The surface covered by the binder lies on an HPr family phosphocarrier protein from Eubacteriales, and takes in parts of its helices, a strand and adjoining loops. The binder is a nanobody, numbered sequentially along its chain rather than by an antibody convention. All structures and effects on binding described here are computed, not measured in a laboratory.

The target sequence is: MIVKPITFPNHQPLNRTLAAQVVQTASRFDARVMIRRHQKVVNAKSMLGLLSLDADEQNEMFLVCDGADEEAASAAVLPFFEA

The starting nanobody is: DVQLVESGGGLVHPGGSLRLSCAASGRTSSITLMGWFRQAPGKDREFVAAILWSVDITYYADSVQGRFTISRDNDKNSVYLQMNSLKPEDTAVYYCAAARELGNVRNEKYYDYWGRGTQVTVSS

Co-folded model of the target and the binder:
């Protein structure tokens, strides 16, 4: 399991276009790809999940990749966010 | 250090195509990502496209999605930008850039190496 701290680019929630690119990219991997913030966990392979994330700067946000190709998944998805 | 040299820029009519090339030399084994930025007169430099060095994962700005294609040739340490359906608003100096460490692909501050740029002009 790989866990990386992230924030939204420009401190703004993902717009639909960026979220679609994240979904398309994450969906190329067998690993689970999730974004965790506080008690909220969303599937990065889901548009509805990604668009539900708001800009909450008081809580840390994490990219979580878990599976056989977790390293490749993390490397491909991380560039959509600030680290 | 890494050196980046762009080529393939020029003058083209709207609807035309150009293919940009960027050759990397020097200590290229540290590169994880290569990409293209552009700067039109009087505007900030903006992200165009990028590609991971080890796998064919690509990233595009909204304004070029579907018209531009980035690719790489590891044997030649080169990346390419195929630009189709060119519009006057694509007129800019195009810069090749490379990053050692992954960060926000759209933010130029994460790119360590830059070329001198190649001019692309789209005009009637």
């Amino acid at each position: 399991m790989i866990v990386k701290p992230i924030t939204f680019p420009n401190h703004q929630p993902l717009n639909r276009t960026l979220a679609a690119q994240v979904v398309q990219t994450a969906s190329r991997f067998d690993a689970r790809v999730m974004i965790r913030r506080h008690q909220k966990v969303v599937n990065a392979k889901s548009m509805l999940g990604l668009l539900s994330l708001d800009a909450d700067e008081q809580n840390e946000m994490f990219l979580v990749c878990d599976g056989a190709d977790e390293e490749a998944a993390s490397a491909a998805v991380l560039p959509f966010f600030e680290a | 250090d890494v050196q980046l040299v762009e080529s393939g820029g020029g003058l083209v009519h709207p609807g035309g195509s150009l293919r940009l090339s960027c050759a990397a030399s020097g200590r290229t084994s540290s590169i994880t990502l290569m990409g293209w930025f552009r700067q039109a007169p009087g505007k900030d430099r903006e992200f165009v496209a990028a590609i991971l060095w080890s796998v064919d994962i690509t990233y595009y700005a909204d304004s070029v999605q579907g018209r531009f294609t980035i690719s790489r040739d590891n044997d030649k340490n080169s990346v390419y930008l195929q630009m189709n359906s060119l519009k006057p608003e694509d007129t800019a100096v195009y810069y090749c850039a490379a990053a050692r460490e992954l960060g926000n692909v759209r933010n130029e501050k994460y790119y360590d190496y830059w070329g001198r740029g190649t001019q692309v002009t789209v005009s009637s």

Each variant is built on, and compared with, the running best. At first this is the starting design, which the prediction cannot place reliably on the target.

## Variant 1: Tyr59Gln and Gly103Ser

Grafting Tyr59Gln and Gly103Ser onto the running best loosens its predicted grip. The first edit replaces a CDR2 ring with an amide, and the second adds a small polar side chain to CDR3. With the pose uncertain before and after, neither can be singled out, and both are dropped.

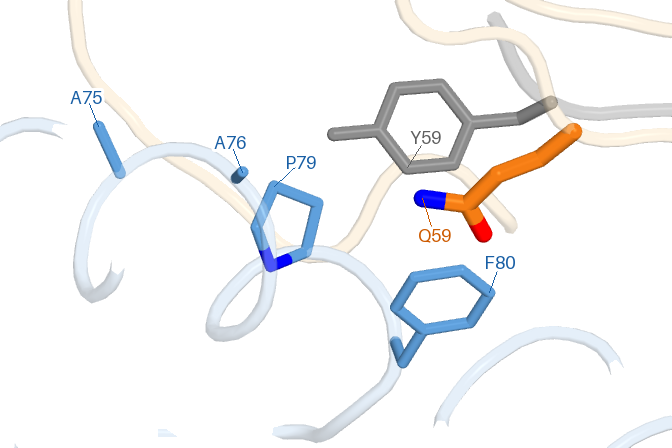
Tyr59Gln with target Ala75, Ala76, Pro79 and Phe80; in all close-ups the old side chain is gray, the new one orange and target residues blue. Throughout, dashed lines are the polar contacts of just the one model drawn; some don't hold up in repeat predictions, and the text doesn't count them.

## Variant 2: Leu52Met

What Leu52Met does to predicted binding is weaken it. Methionine keeps this CDR2 position hydrophobic but is longer and more flexible. Neither design docks convincingly, so contacts cannot explain the loss. Leucine stays.

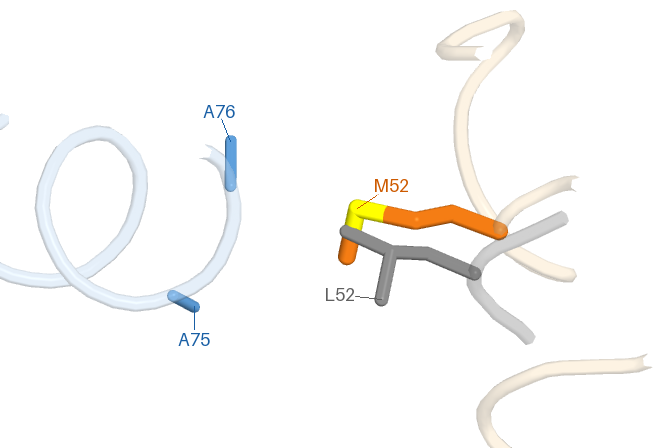
Leu52Met with target Ala75 and Ala76.

## Variant 3: Tyr59Arg

When Tyr59Arg is modeled, the complex is destabilized. A flexible, positively charged chain replaces the aromatic ring in CDR2, and the binder still finds no dependable placement. The edit is discarded.

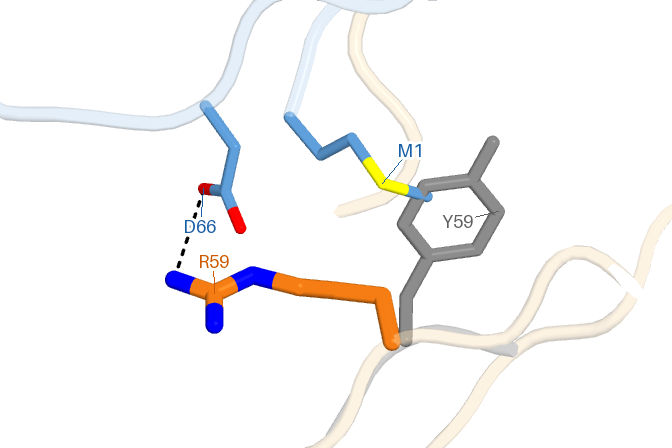
Tyr59Arg with target Met1 and Asp66, the old binder laid onto the new pose.

## Variant 4: Ile57Tyr

For the Ile57Tyr variant, the expected strength of binding shrinks. Tyrosine is larger and more polar than the branched isoleucine of CDR2, but both poses are too uncertain to show why that matters. Isoleucine is retained.

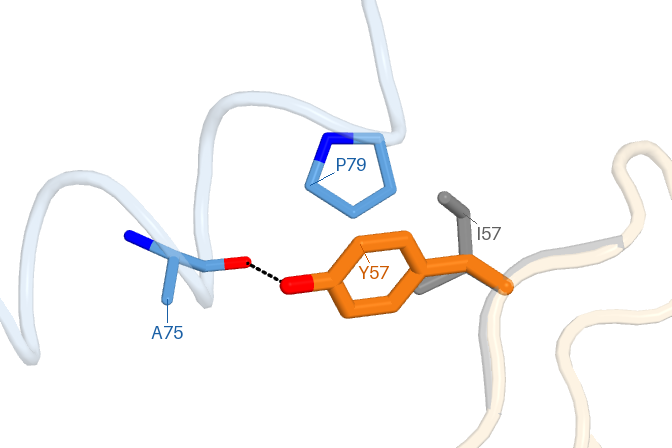
Ile57Tyr with target Ala75 and Pro79, the old binder laid onto the new pose.

## Variant 5: Arg106His

Arg106His is predicted to enhance binding, and this variant becomes the running best. The nanobody now adopts a credible pose, although His106, in CDR3, makes no consistent contact with the target. The benefit may be indirect, perhaps because removing a long, charged side chain lets the loop settle.

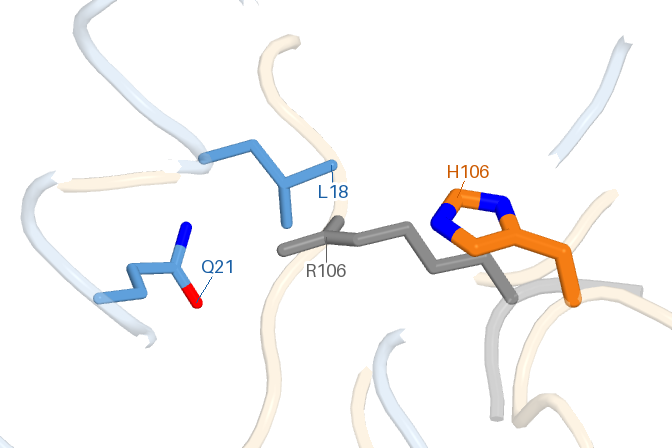
Arg106His with target Leu18 and Gln21.

## Variant 6: Leu52Trp and Tyr59Ser

Grafting Leu52Trp and Tyr59Ser onto the running best greatly loosens its modeled grip. Beforehand, Leu52 rests against target Ala76, while Tyr59 hydrogen-bonds to that alanine's backbone and lies on target Pro79 and Phe80. The variant has no reliable pose. Crowding by tryptophan, loss of the tyrosine ring or both could be responsible, and neither edit is kept.

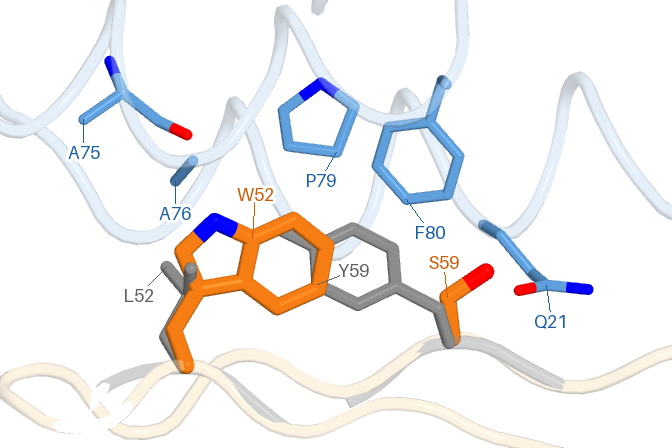
Tyr59Ser and Leu52Trp with target Gln21, Ala75, Ala76, Pro79 and Phe80, the variant laid onto the earlier pose.

## Variant 7: Ile57Thr

Ile57Thr sharply weakens predicted binding. Ile57 sits against target Thr25, Arg28 and Ala76, whereas with threonine the docking becomes uncertain. Threonine is also branched, but smaller and polar. Since tyrosine also fared worse, the position probably suits a medium-sized aliphatic side chain. Isoleucine remains.

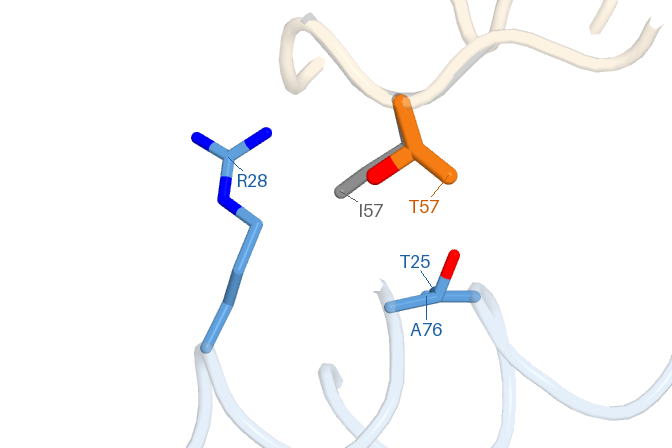
Ile57Thr with target Thr25, Arg28 and Ala76, the variant laid onto the earlier pose.

## Variant 8: Tyr59His and Asn104Ala

When Tyr59His and Asn104Ala are modeled together, the stability of the complex is about the same. The pose, however, changes. Tyr59 had engaged target Ala76, Pro79 and Phe80, while Asn104 in CDR3 had hydrogen-bonded to the backbone of target Phe80 and Phe81 and leaned on Phe81 and Glu82. Now His59 meets target Met1, and Ala104 grazes Met1 and Ile2. The tie therefore says little about tolerance at the original site, and the running best stands.

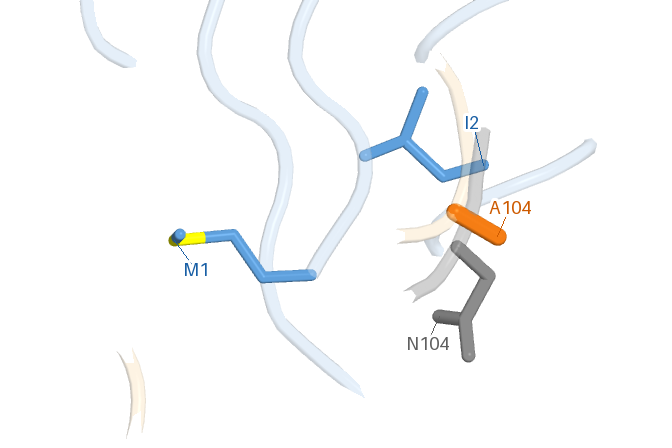
Asn104Ala with target Met1 and Ile2, the old binder laid onto the new pose.

## Variant 9: Tyr59Phe and Leu102Tyr

For the variant with Tyr59Phe and Leu102Tyr, predicted binding strength falls steeply. No trustworthy pose remains. Phenylalanine lacks the hydroxyl available to bond with the backbone of target Ala76, and tyrosine adds bulk where CDR3's Leu102 fitted against target Ala75 and Pro79. Their effects cannot be separated, and both are set aside.

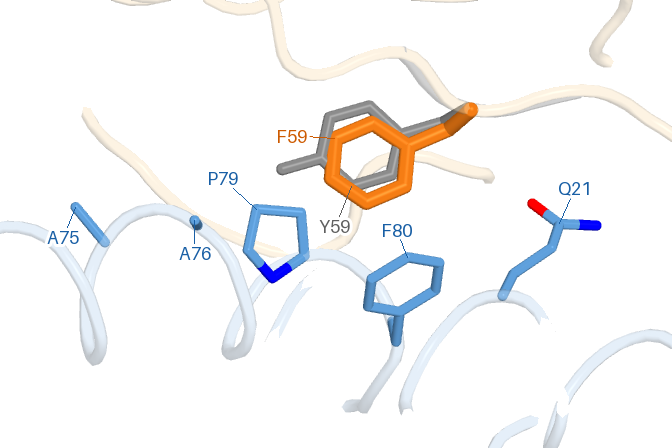
Tyr59Phe with target Gln21, Ala75, Ala76, Pro79 and Phe80, the variant laid onto the earlier pose.

## Variant 10: Asn107Asp

The prediction for Asn107Asp is much reduced binding. Asn107, in CDR3, hydrogen-bonds to target Glu82, and with aspartate the placement becomes doubtful. Aspartate has nearly the same shape, but lacks the amide donor and plausibly repels the glutamate. Asparagine is kept.

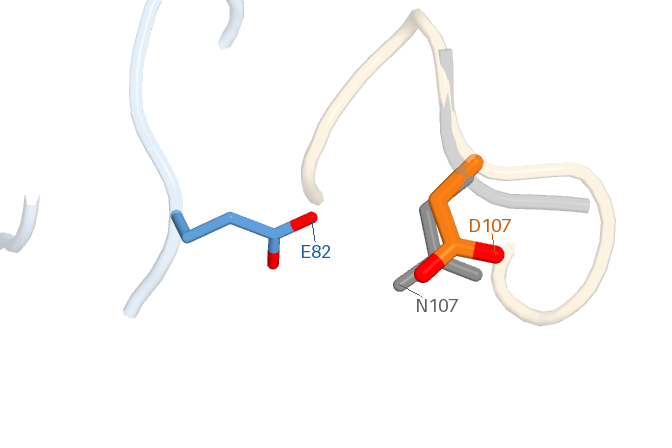
Asn107Asp with target Glu82, the variant laid onto the earlier pose.

## Variant 11: Thr32Tyr

Grafting Thr32Tyr onto the running best loosens its computed grip. Thr32, in CDR1, has no persistent contact with the target, yet the larger tyrosine leaves the pose uncertain. The contacts do not explain this, and the edit is dropped.

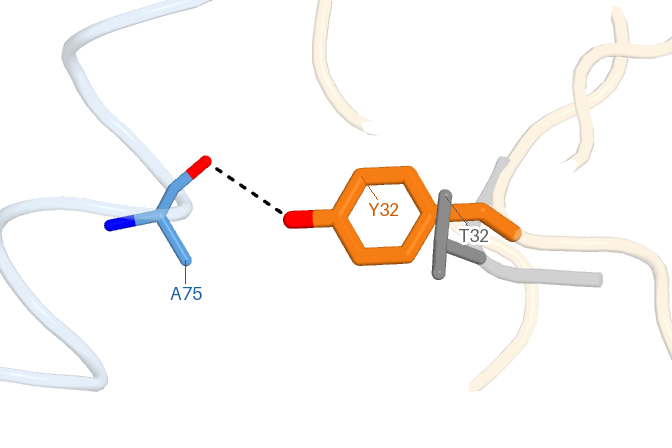
Thr32Tyr with target Ala75.

## Variant 12: Asn107Leu

What Asn107Leu does to predicted binding is weaken it greatly. Leucine cannot hydrogen-bond to target Glu82, and the binder again loses its defined placement. As leucine is uncharged, repulsion cannot account for both results at this position, and the missing amide is the likelier shared cause. Asn107 stays.

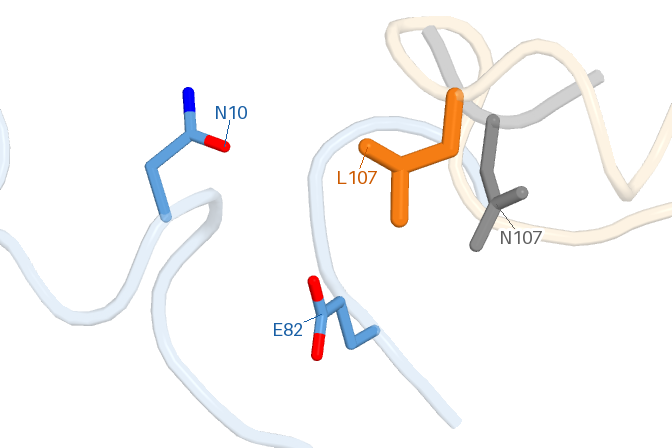
Asn107Leu with target Asn10 and Glu82.

## Variant 13: Gly103Glu

When Gly103Glu is modeled, the complex is strongly destabilized. Gly103 only brushes target Pro79 and Phe81, and with glutamate no convincing pose emerges. A negative charge may be unwelcome beside these nonpolar residues and the acidic end of the target chain. The edit is not adopted.

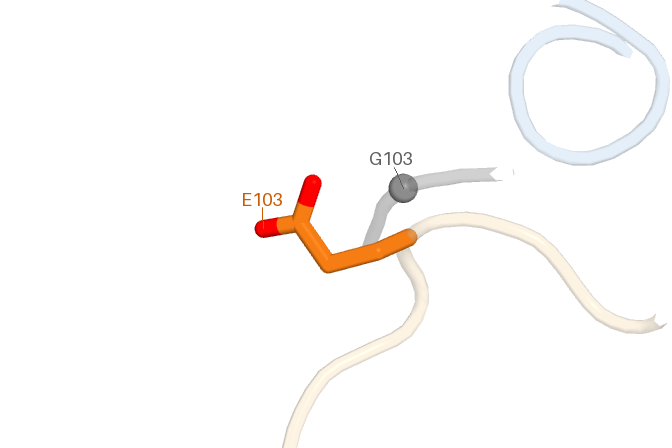
Gly103Glu, with no target residue close enough to be drawn.

## Variant 14: Leu33Ala and Gly103Tyr

For the variant with Leu33Ala and Gly103Tyr, predicted binding strength grows substantially, making it the running best. Position 33, in CDR1, has no lasting target contact with either side chain. Where glycine made only glancing contact, Tyr103 lies against target Leu78, Glu82 and Ala83 and hydrogen-bonds to the backbone of target Pro5.

The rest of the interface also adjusts. Binder Glu101 gains a salt bridge with target Lys4 and contact with Leu78, and binder Asn104 forms a backbone-to-backbone hydrogen bond with target Phe81. Meanwhile binder Ile57 leaves target Thr25 and Ala76, and binder Gln65 loses its hydrogen bond to target Gln21. The new contacts suggest a role for the tyrosine, but Leu33Ala may contribute indirectly, and both edits are carried forward.

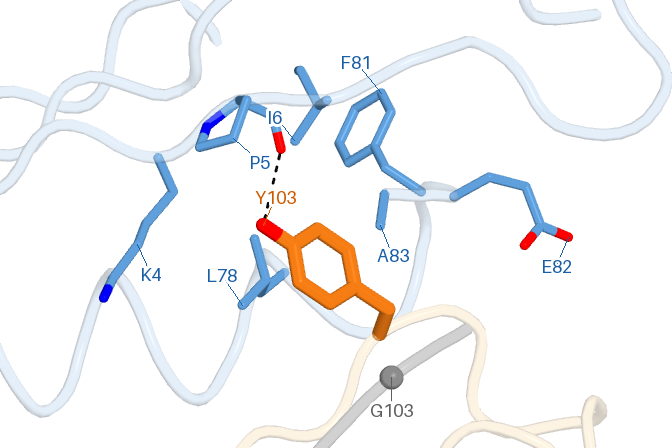
Gly103Tyr with target Lys4, Pro5, Ile6, Leu78, Phe81, Glu82 and Ala83.

## Variant 15: Tyr110Phe

Tyr110Phe is predicted to reduce binding severely. Tyr110, in CDR3, rests on target Glu82 and Ala83, hydrogen-bonding to the glutamate and to the alanine's backbone. Phenylalanine keeps only the nonpolar contact with Ala83. The hydroxyl thus appears to anchor the target's C-terminal end, and tyrosine is retained.

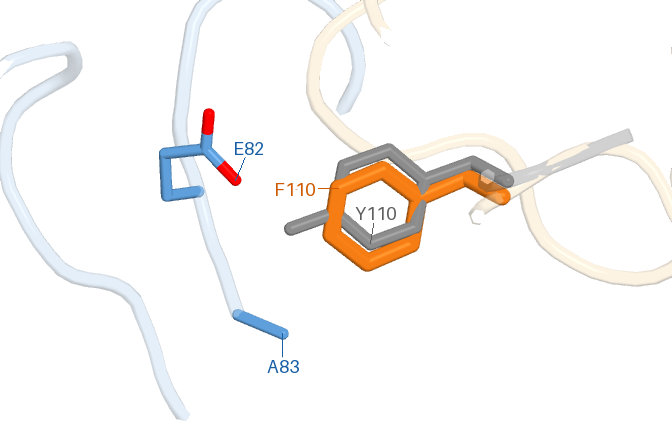
Tyr110Phe with target Glu82 and Ala83.

## Variant 16: Leu52Glu

Grafting Leu52Glu onto the running best greatly loosens its expected grip. Leu52 covers target Ala75 and Ala76, whose methyl groups offer nothing to compensate a buried charge, and the variant cannot be placed reliably. Taken with the methionine and tryptophan variants, this suggests that leucine's shape matters as well as its hydrophobicity. Leucine stays.

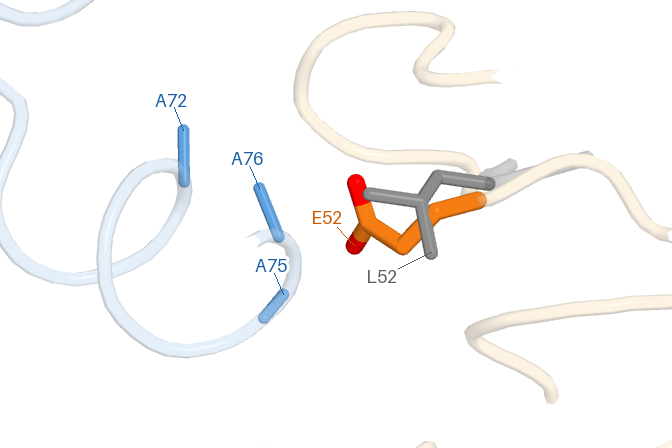
Leu52Glu with target Ala72, Ala75 and Ala76, the variant laid onto the earlier pose.

## Variant 17: Tyr103Phe

What Tyr103Phe does to modeled binding is weaken it. The ring still lies against target Leu78, Glu82 and Ala83, but the hydrogen bond to the backbone of target Pro5 disappears. This comparison isolates the hydroxyl and suggests that it adds to what the ring provides. Tyr103 is kept.

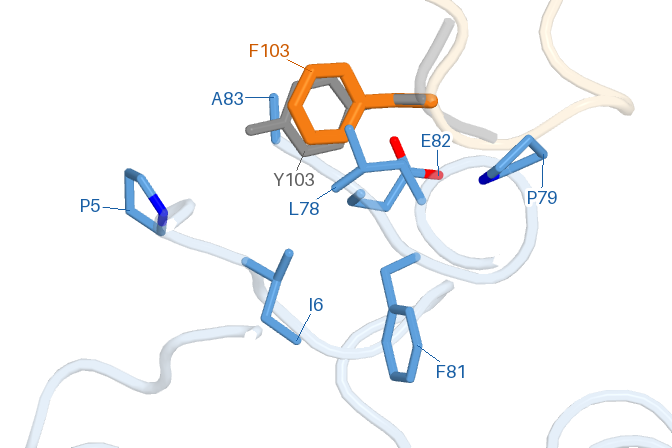
Tyr103Phe with target Pro5, Leu78, Glu82 and Ala83.

## Variant 18: Tyr59Trp

When Tyr59Trp is modeled, the complex is stabilized, and the variant becomes the running best. Tryptophan gives up tyrosine's hydrogen bond to the backbone of target Ala76 but stays against target Pro79 and Phe80. Its broader ring probably covers this nonpolar patch well enough to outweigh the lost bond, something the smaller or more polar replacements tried here would be less able to do.

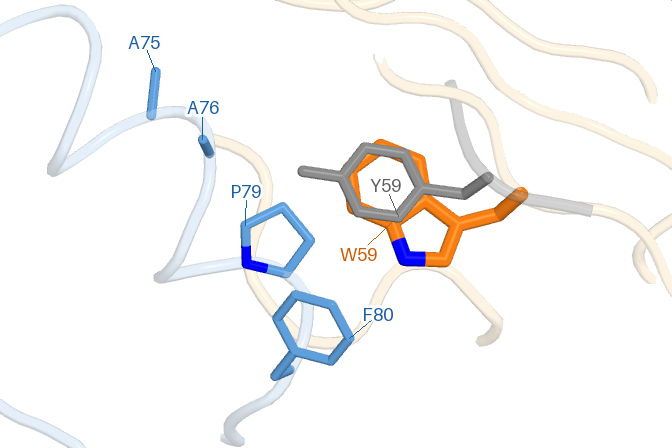
Tyr59Trp with target Ala75, Ala76, Pro79 and Phe80.

## The final design

The best design overall carries Leu33Ala, Tyr59Trp, Gly103Tyr and Arg106His. It is predicted to bind far better than the starting nanobody, through a confidently modeled interface.

Its sequence is: DVQLVESGGGLVHPGGSLRLSCAASGRTSSITAMGWFRQAPGKDREFVAAILWSVDITWYADSVQGRFTISRDNDKNSVYLQMNSLKPEDTAVYYCAAARELYNVHNEKYYDYWGRGTQVTVSS

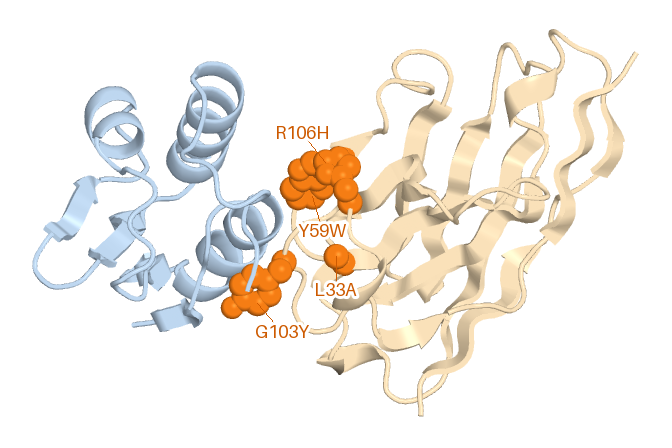
The whole final complex, with the target pale blue, the binder pale orange and the side chains that differ from the start as orange spheres.

## What the target wants from a binder

Over the target's helices, the predictions favor well-fitted hydrophobic side chains. Binder Leu52 covers target Ala75 and Ala76, Ile57 meets Arg28 and Phe29, and a broad aromatic, Trp59, lies on Pro79 and Phe80. Binder Val55 and Leu102 add contact with target Phe29 and Pro79, respectively.

At the target's strand and C-terminal tail, the predictions favor rings that also hydrogen-bond: Tyr103 reaches the backbone of target Pro5, and Tyr110 holds Glu82 and Ala83. Binder Glu101 pairs with target Lys4, while the backbones of binder Asn104 and Val105 bond to those of target Phe81 and Pro79. Asn104 also hydrogen-bonds to target Glu82. Histidine is preferred to arginine at binder position 106, and asparagine to aspartate or leucine at 107, although neither position is among the final contacts.

The predictions argue against acidic side chains at binder positions 52, 103 and 107, against the tested departures from Leu52 and Ile57, against tyrosine at 32, and against removing the hydroxyl from Tyr103 or, especially, Tyr110.